# Fitting a nanobody to a DUF1878 family protein

A phenylalanine projects from a helix of our target, a DUF1878 family protein from Bacillaceae, with charged side chains and a short loop nearby. The binder is a 115-residue nanobody, numbered sequentially along its chain rather than by an antibody scheme. All structures and binding effects here are predictions, not measurements, and may be mistaken.

Target sequence: MDDLLRRVEKLEYYQRLMLELMPGHTTLFYREVMKAGLDEEDVRAFFQLCEGLNNKCQKQKAEGFVYFTPLFKEFERRIDRRLTVERVIEGCLNQGLYPSLMTQLRKCL

Starting nanobody: QLQLVESGGGLVQAGGSMRLSCAASRDIVLYTMGWHRQAPGKQRELVAKIFLREPSYADSVKGRFTISRDNTKNTVYLQMNSLKVEDTAVYYCAAESIFSGRLYWGQGTQVTVSS

Predicted structure:
């Protein structure tokens, strides 16, 4: 039992060190997840939101839409409050997560 | 516990097409889903994987195979076109959790390509 607790404390310490060693100026989505303290369920909800918005974005483009401000407002409203919209969009782009959706959302910043 | 069940394997002539399916017992959003294959006497090799909407492929299957997923059905697909005899193998569905790194395997489905 004490060995398990010691291992967890060491891993948490190493995690903090690794975050300091990452190139500090590149915005990354998983770094935002760790900094905000999001858990597995929070990330699942975020990706489910992105999947739904990505499908909606593709449908709207096929229908000839050129304004995506309502889509951006839905993203902004539904994203976890611990996350910053601009940082999340840039982080996802830098990691190749939902690049089509995030490219459109970036235009609305 | 994540259970994976493959289907769609069988016998096909060279140049033909086949689609494999892998049904997962629960939500797969947080998993990198993949297909591996193992020919007789060879090591299991990665064929294709997909996380969210981003696929990647082994060089030997690029342009011929397509991986896709339907998260509403918890299902992953492998569309195999322009099949070659060397594609003959047991194909395994795999899921790797992005949080735990735990890897789950299906039982495999045989694909046999005859000349």
């Amino acid at each position: 039992m004490d060995d398990l607790l010691r291992r967890v404390e060491k891993l948490e310490y190493y995690q903090r060190l690794m975050l300091e060693l990452m190139p500090g100026h590149t915005t990354l989505f998983y770094r935002e997840v760790m900094k905000a303290g999001l858990d597995e369920e929070d990330v699942r909800a975020f990706f489910q939101l992105c999947e739904g918005l990505n499908n909606k974005c593709q449908k709207q483009k096929a229908e000839g839409f050129v304004y995506f401000t309502p889509l951006f407002k839905e993203f902004e409203r539904r994203i976890d409050r611990r996350l910053t919209v601009e940082r999340v969009i840039e982080g996802c782009l830098n990691q190749g997560l939902y690049p089509s959706l995030m490219t459109q959302l970036r235009k609305c910043l | 516990q994540l259970q994976l069940v493959e289907s769609g394997g069988g016998l096909v002539q060279a140049g033909g097409s086949m689609r494999l399916s892998c049904a997962a017992s629960r939500d797969i959003v947080l998993y990198t889903m993949g297909w591996h294959r193992q020919a007789p006497g060879k090591q299991r090799e990665l064929v294709a994987k997909i996380f969210l909407r981003e696929p990647s492929y082994a060089d030997s299957v690029k342009g011929r195979f397509t991986i896709s997923r339907d998260n509403t059905k918890n299902t992953v697909y492998l569309q195999m076109n322009s099949l070659k005899v060397e594609d003959t193998a047991v194909y395994y569905c795999a899921a790797e959790s992005i949080f735990s790194g735990r890897l789950y395997w299906g039982q495999g489905t045989q694909v046999t390509v005859s000349s």

That phenylalanine is target F47, and binder V29, L30, F51 and L52 gather around it. Two salt bridges flank them, joining binder D27 to target R44 and binder R53 to target E51. Each trial makes substitutions in the baseline, the best design so far, and is compared with it.

## V29L and F99L

Do V29L and F99L make this a better binder? No, the prediction is a worse one. In CDR1, V29 rests on target F47, while F99 in CDR3 covers target E40 and V43. Leucine lengthens the first side chain and removes the ring from the second. Either could disturb the fit, but the variant has no reliable pose to inspect.

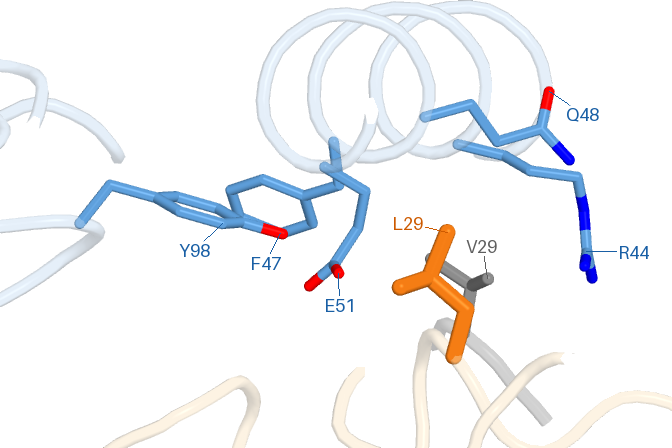
V29L near target F47, Q48 and E51, with the old side chain gray, the new one orange and target residues blue. These views use one predicted model apiece and draw its polar contacts as dashes; the description keeps to bonds found in a majority of the models.

## L52M

How does L52M change affinity for the target? It is predicted to lower it. L52, in CDR2, lies against target F47 and Y98, and the methionine's placement is uncertain. Methionine is still hydrophobic, but its longer, more flexible chain may be harder to settle here.

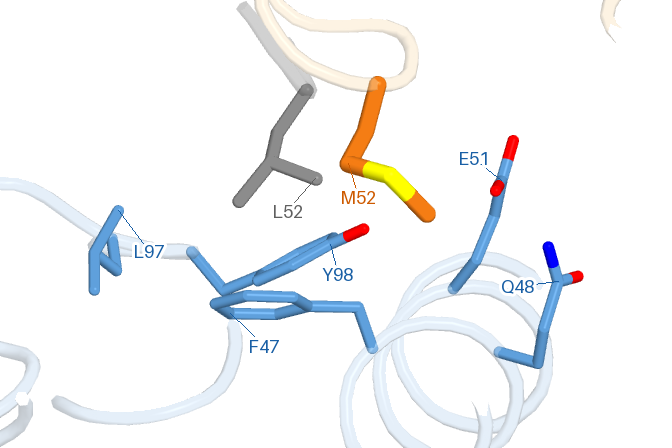
L52M beside target F47, L97 and Y98.

## L52G

What does L52G do to complex formation? It is predicted to disfavor it. Glycine removes the side chain that meets target F47 and Y98, and no dependable pose emerges. It leaves nothing to pack with and frees the backbone, which may loosen CDR2.

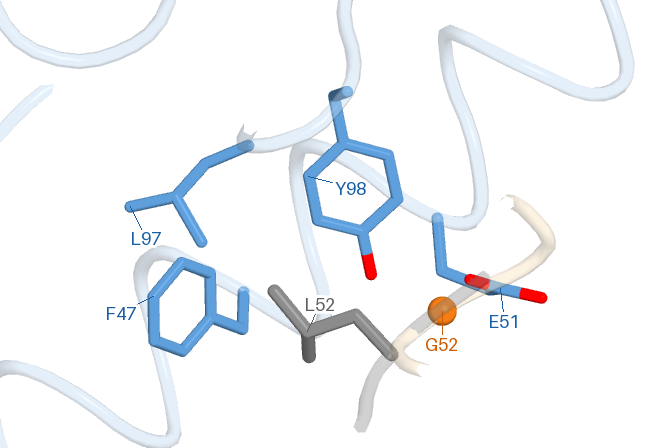
L52G with target F47, E51, L97 and Y98.

## L30W

What's the predicted effect of L30W on binding? Negative. L30 in CDR1 nestles among target E40, V43, R44 and F47, along one face of a helix. The tryptophan's contacts are unresolved, but its double ring is plausibly too large for that space.

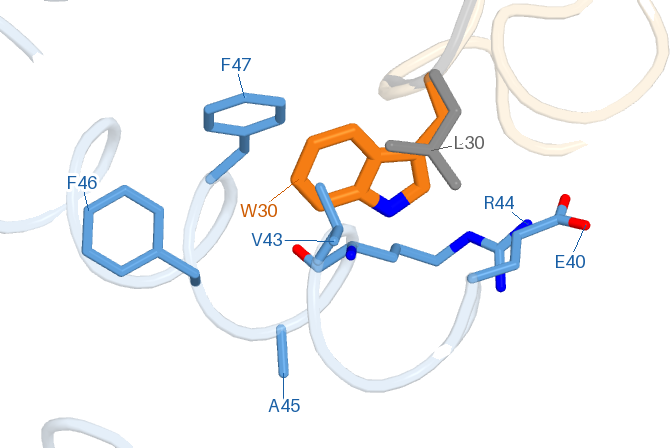
L30W laid onto the baseline pose, among target E40, V43, R44 and F47.

## F51R and L52G

Do F51R and L52G improve the binder? No, they are expected to weaken it. F51 in CDR2 touches target F47 and L97, and L52 touches F47 and Y98. The variant cannot be placed with confidence. Arginine brings charge to a hydrophobic patch, but L52G already loses alone, so the arginine's share is unknown.

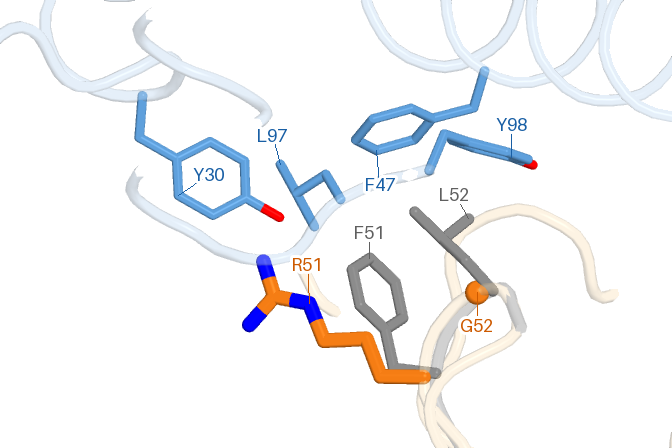
F51R and L52G overlaid on the baseline pose, near target Y30, F47, L97 and Y98.

## L30R and E54V

How do L30R and E54V change affinity? The prediction is a drop. Binder L30 normally lies along the target helix, and E54 in CDR2 leans on target P99. Arginine might be repelled by target R44, and valine gives up a polar group. With two substitutions and no trustworthy pose, neither can be singled out.

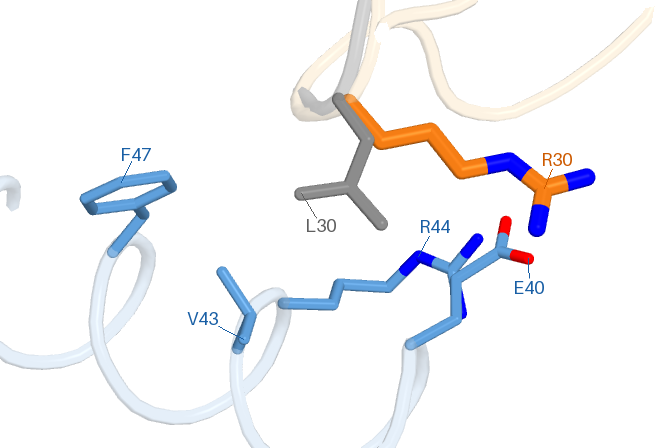
L30R laid onto the baseline pose, beside target E40, V43, R44 and F47.

## L52W and R53Y

What should L52W and R53Y do to complex formation? They are predicted to disfavor it. R53 in CDR2 forms a salt bridge with target E51, hydrogen bonds to target N55 and touches target N54 and Y98. Tyrosine cannot replace the charge, and tryptophan may crowd target F47 and Y98 where L52 sits. Both are inferences, since the new arrangement is uncertain.

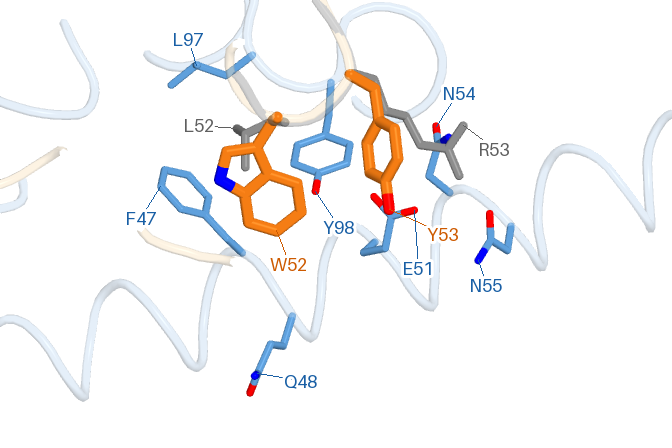
L52W and R53Y overlaid on the baseline pose, with target F47, E51, N55 and Y98.

## E54L

How is E54L expected to affect binding? Negatively. Binder E54 contacts target P99, and the leucine variant finds no convincing pose. Leucine might seem a natural partner for proline, but this edge of the site may prefer a polar side chain.

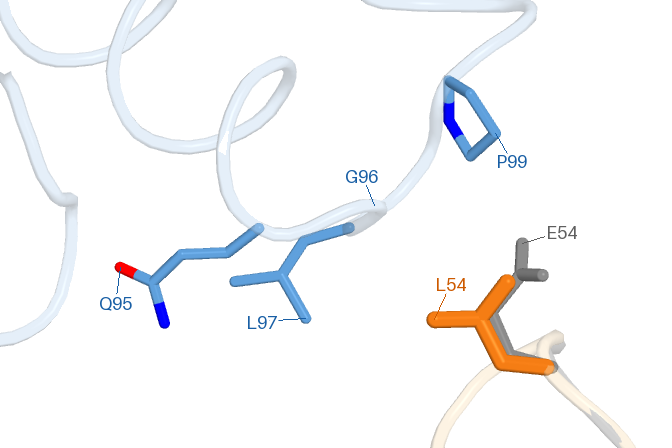
E54L laid onto the baseline pose, near target G96, L97 and P99.

## L30N

Does L30N make a better binder? No, it is modelled as a worse one. Asparagine is close to leucine in size, but its amide is costly to shield from water. Although its contacts are unknown, it probably makes a poor replacement for leucine against target V43 and F47.

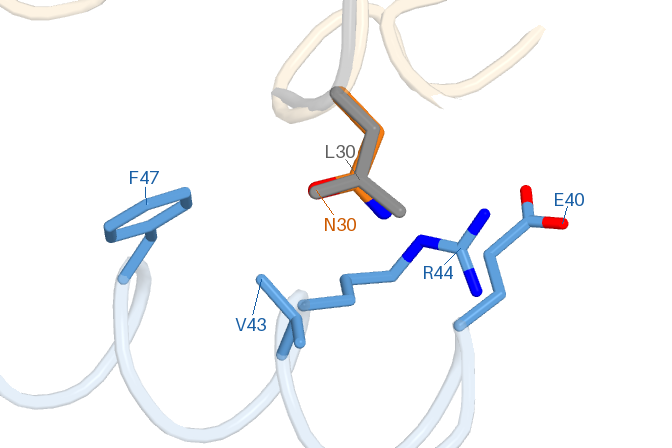
L30N overlaid on the baseline pose, among target E40, V43, R44 and F47.

## D27Y and R53K

How do D27Y and R53K change affinity? They lower the predicted affinity. Tyrosine removes the charge that pairs D27, in CDR1, with target R44. Lysine keeps a charge for target E51 but lacks arginine's broad hydrogen-bonding head. The pose is unclear, and either substitution could be responsible.

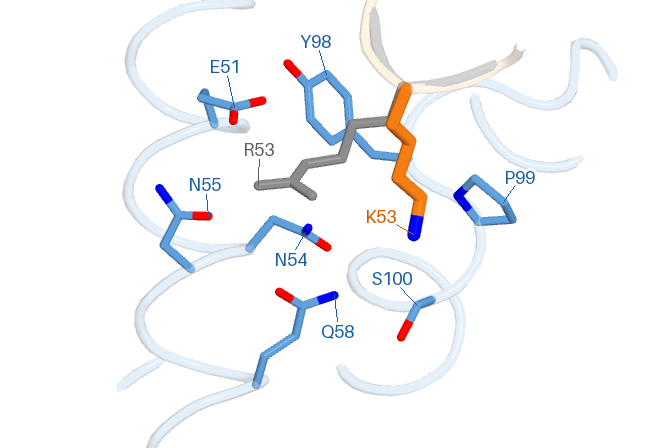
R53K laid onto the baseline pose, near target E51, N54, N55 and Y98.

## F51P

What does F51P mean for complex formation? The complex is predicted to be less favored. The aromatic ring that meets target F47 and L97 is gone, and no reliable pose remains. Proline also restricts the backbone, so it may distort CDR2. The starting design is still the baseline.

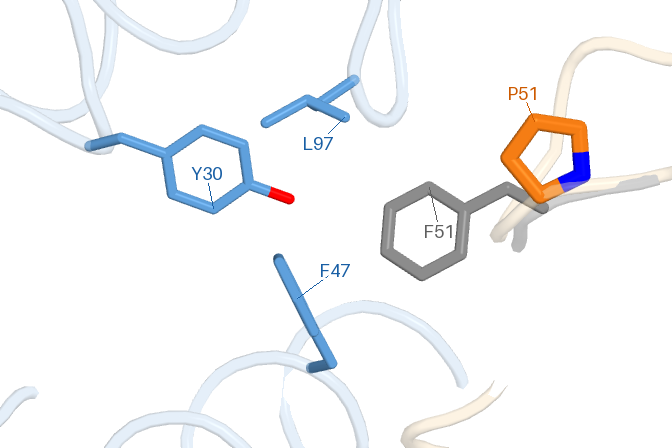
F51P overlaid on the baseline pose, beside target Y30, F47 and L97.

## L52A

What's the computed effect of L52A on binding? Positive. Where leucine touches target F47 and Y98, alanine sits against L97 and Y98, and its backbone hydrogen bonds to that of Y98. Elsewhere, binder V29 reaches target Q48, binder E54 meets target G96, and framework N71 hydrogen bonds to target E51.

A methyl group seems small enough to let the backbones approach, which leucine and methionine may prevent, while offering packing and restraint that glycine lacks. L52A joins the baseline.

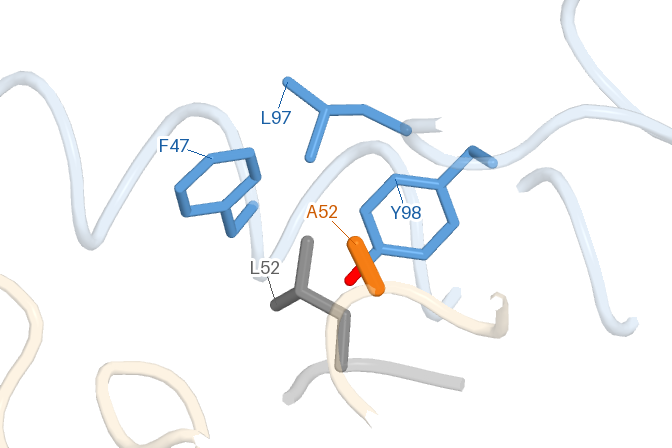
L52A beside target F47, L97 and Y98.

## E54N

Does E54N make this a better binder? Yes, it is predicted to. In the baseline, binder E54 simply rests on target G96. Asparagine keeps that contact, hydrogen bonds to the G96 backbone and also touches target P99. A short, neutral amide appears to suit the loop's backbone, offering a hydrogen bond that leucine cannot make. E54N is carried forward with L52A.

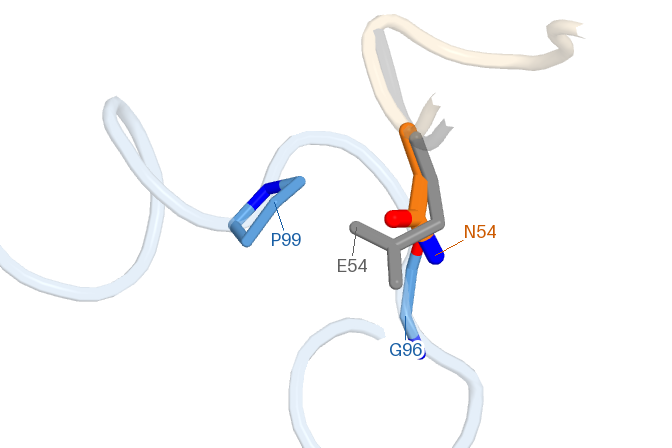
E54N next to target G96 and P99.

## L30F

How does L30F change affinity? It is predicted to lower it sharply. Leucine's seat among target E40, V43, R44 and F47 gives way to an uncertain pose. Taken with tryptophan, this suggests that being hydrophobic is not enough, and that a rigid aromatic ring fits poorly against this helix.

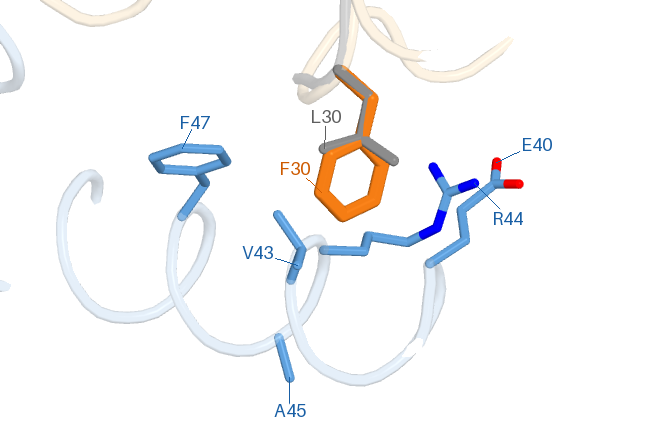
L30F laid onto the baseline pose, among target E40, V43, R44 and F47.

## R53Q

What does R53Q do to complex formation? It is predicted to leave it about the same. The salt bridge to target E51 disappears, as do the contacts with target N54 and N55. Glutamine instead hydrogen bonds to E51 and lies against both it and target Y98, which apparently compensates. With no clear gain, the baseline keeps R53.

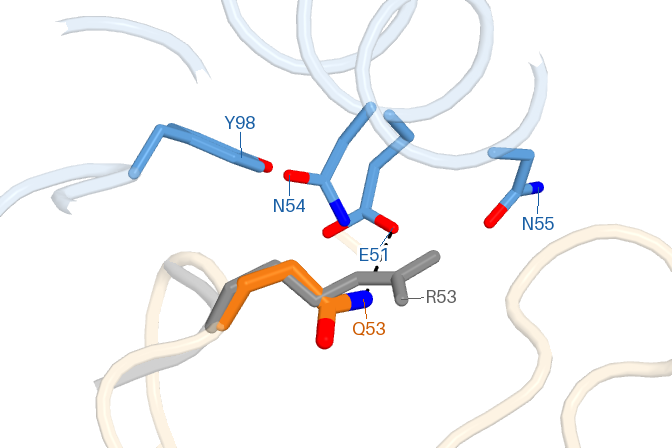
R53Q with target E51, N54, N55 and Y98.

## L30F and A52D

What's the expected effect of L30F and A52D on binding? Strongly negative. Binder L30 lines the target helix, A52 tucks against target L97 and Y98, and neither replacement can be placed reliably. A charge seems ill suited to alanine's close quarters, but L30F alone causes a large predicted loss, so the aspartate's effect is hidden.

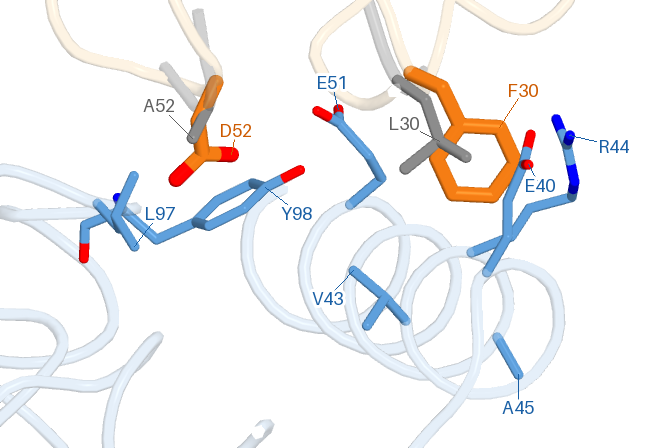
L30F and A52D overlaid on the baseline pose, with target V43, R44, L97 and Y98.

## F51W and F99N

Do F51W and F99N make a better binder? No, the prediction is a far worse one. Tryptophan enlarges the ring facing target F47 and L97, while asparagine removes the one over target E40 and V43. Crowding, lost packing or both could explain this, and there is no credible pose to help decide.

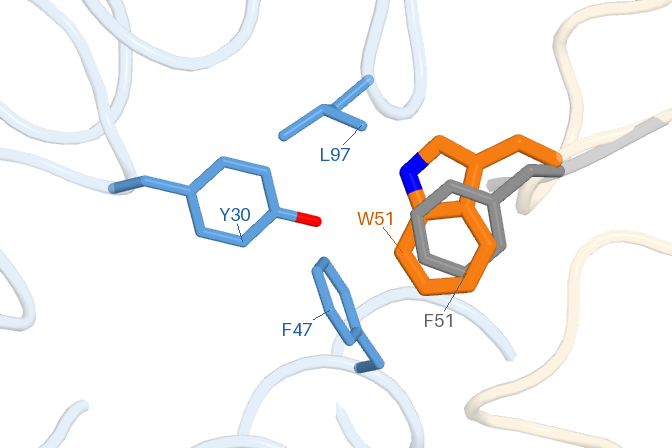
F51W laid onto the baseline pose, near target Y30, F47 and L97.

## L30D and N54F

How do L30D and N54F change affinity? Computed affinity falls steeply. Aspartate puts a negative charge where leucine meets target E40 and F47. Phenylalanine cannot make the hydrogen bond from binder N54 to target G96. Both are plausible costs, though the new contacts are unresolved and the two effects cannot be separated.

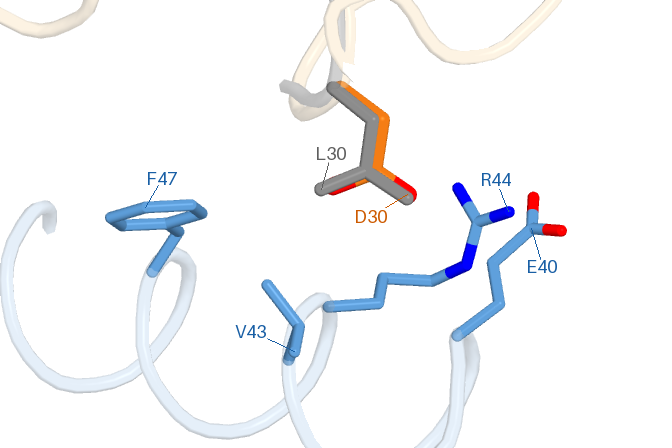
L30D overlaid on the baseline pose, among target E40, V43, R44 and F47.

## L30I and I98L

What do L30I and I98L do to complex formation? They are predicted to favor it. In CDR3, I98 only grazes target Y30 and F47, whereas L98 settles against both rings. Binder I30 keeps only target R44 among leucine's former partners. Binder V29 now touches target E51, framework R69 forms a salt bridge with that glutamate, and binder N71 meets target N55, which loses its hydrogen bond to binder R53.

Both substitutions move a branch without changing size or polarity, perhaps letting the nanobody reseat itself. Neither is tested alone, so the credit belongs to the pair, and both are kept.

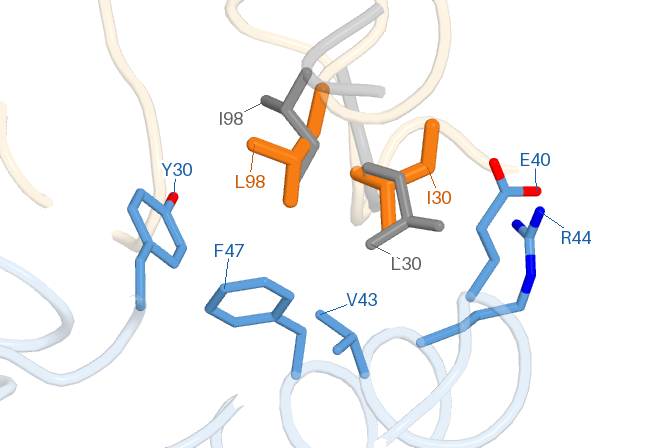
L30I and I98L with target Y30, E40, V43, R44 and F47.

## L30I, L52A, E54N and I98L together

The best design overall carries these four substitutions. It is predicted to bind far better than the start, with moderate confidence in its modelled interface.

Final nanobody: QLQLVESGGGLVQAGGSMRLSCAASRDIVIYTMGWHRQAPGKQRELVAKIFARNPSYADSVKGRFTISRDNTKNTVYLQMNSLKVEDTAVYYCAAESLFSGRLYWGQGTQVTVSS

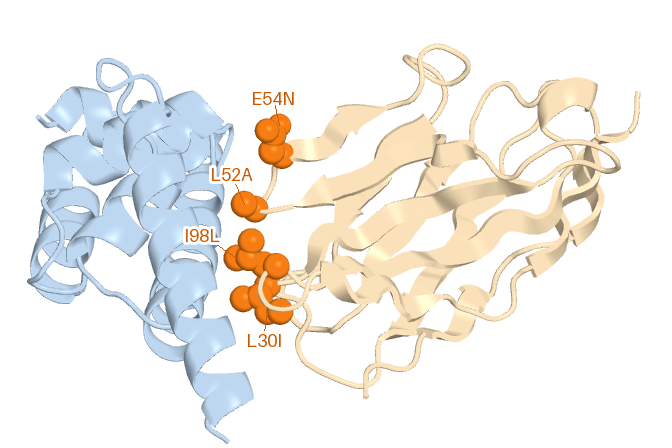
The whole final complex, with the target pale blue, the binder pale orange and side chains that differ from the start as orange spheres.

## What this target wants from a binder

The predictions favor a hydrophobic collar around target F47, made of binder V29, F51 and L98, with binder F99 covering target E40, V43 and R44. At binder position 30, they favor a medium, branched aliphatic side chain.

Along the target loop, they favor close contact with the backbone. Alanine at binder position 52 pairs its backbone with that of target Y98, and asparagine at 54 hydrogen bonds to target G96.

Polar contacts complete the modelled site. Binder R53 and R69 pair with target E51, although glutamine does about as well at 53 where it is tried. Binder N71 rests on target N55, and binder D27 ends up hydrogen bonded to target Q48 in place of its initial bridge to R44.

The clearest things to avoid in the binder, each predicted to weaken binding by itself, are aromatic rings or asparagine at 30, proline at 51, glycine or methionine at 52, and leucine at 54. New charges at 30, 51 or 52 and the loss of the F99 ring also look risky, but that evidence comes only from paired substitutions.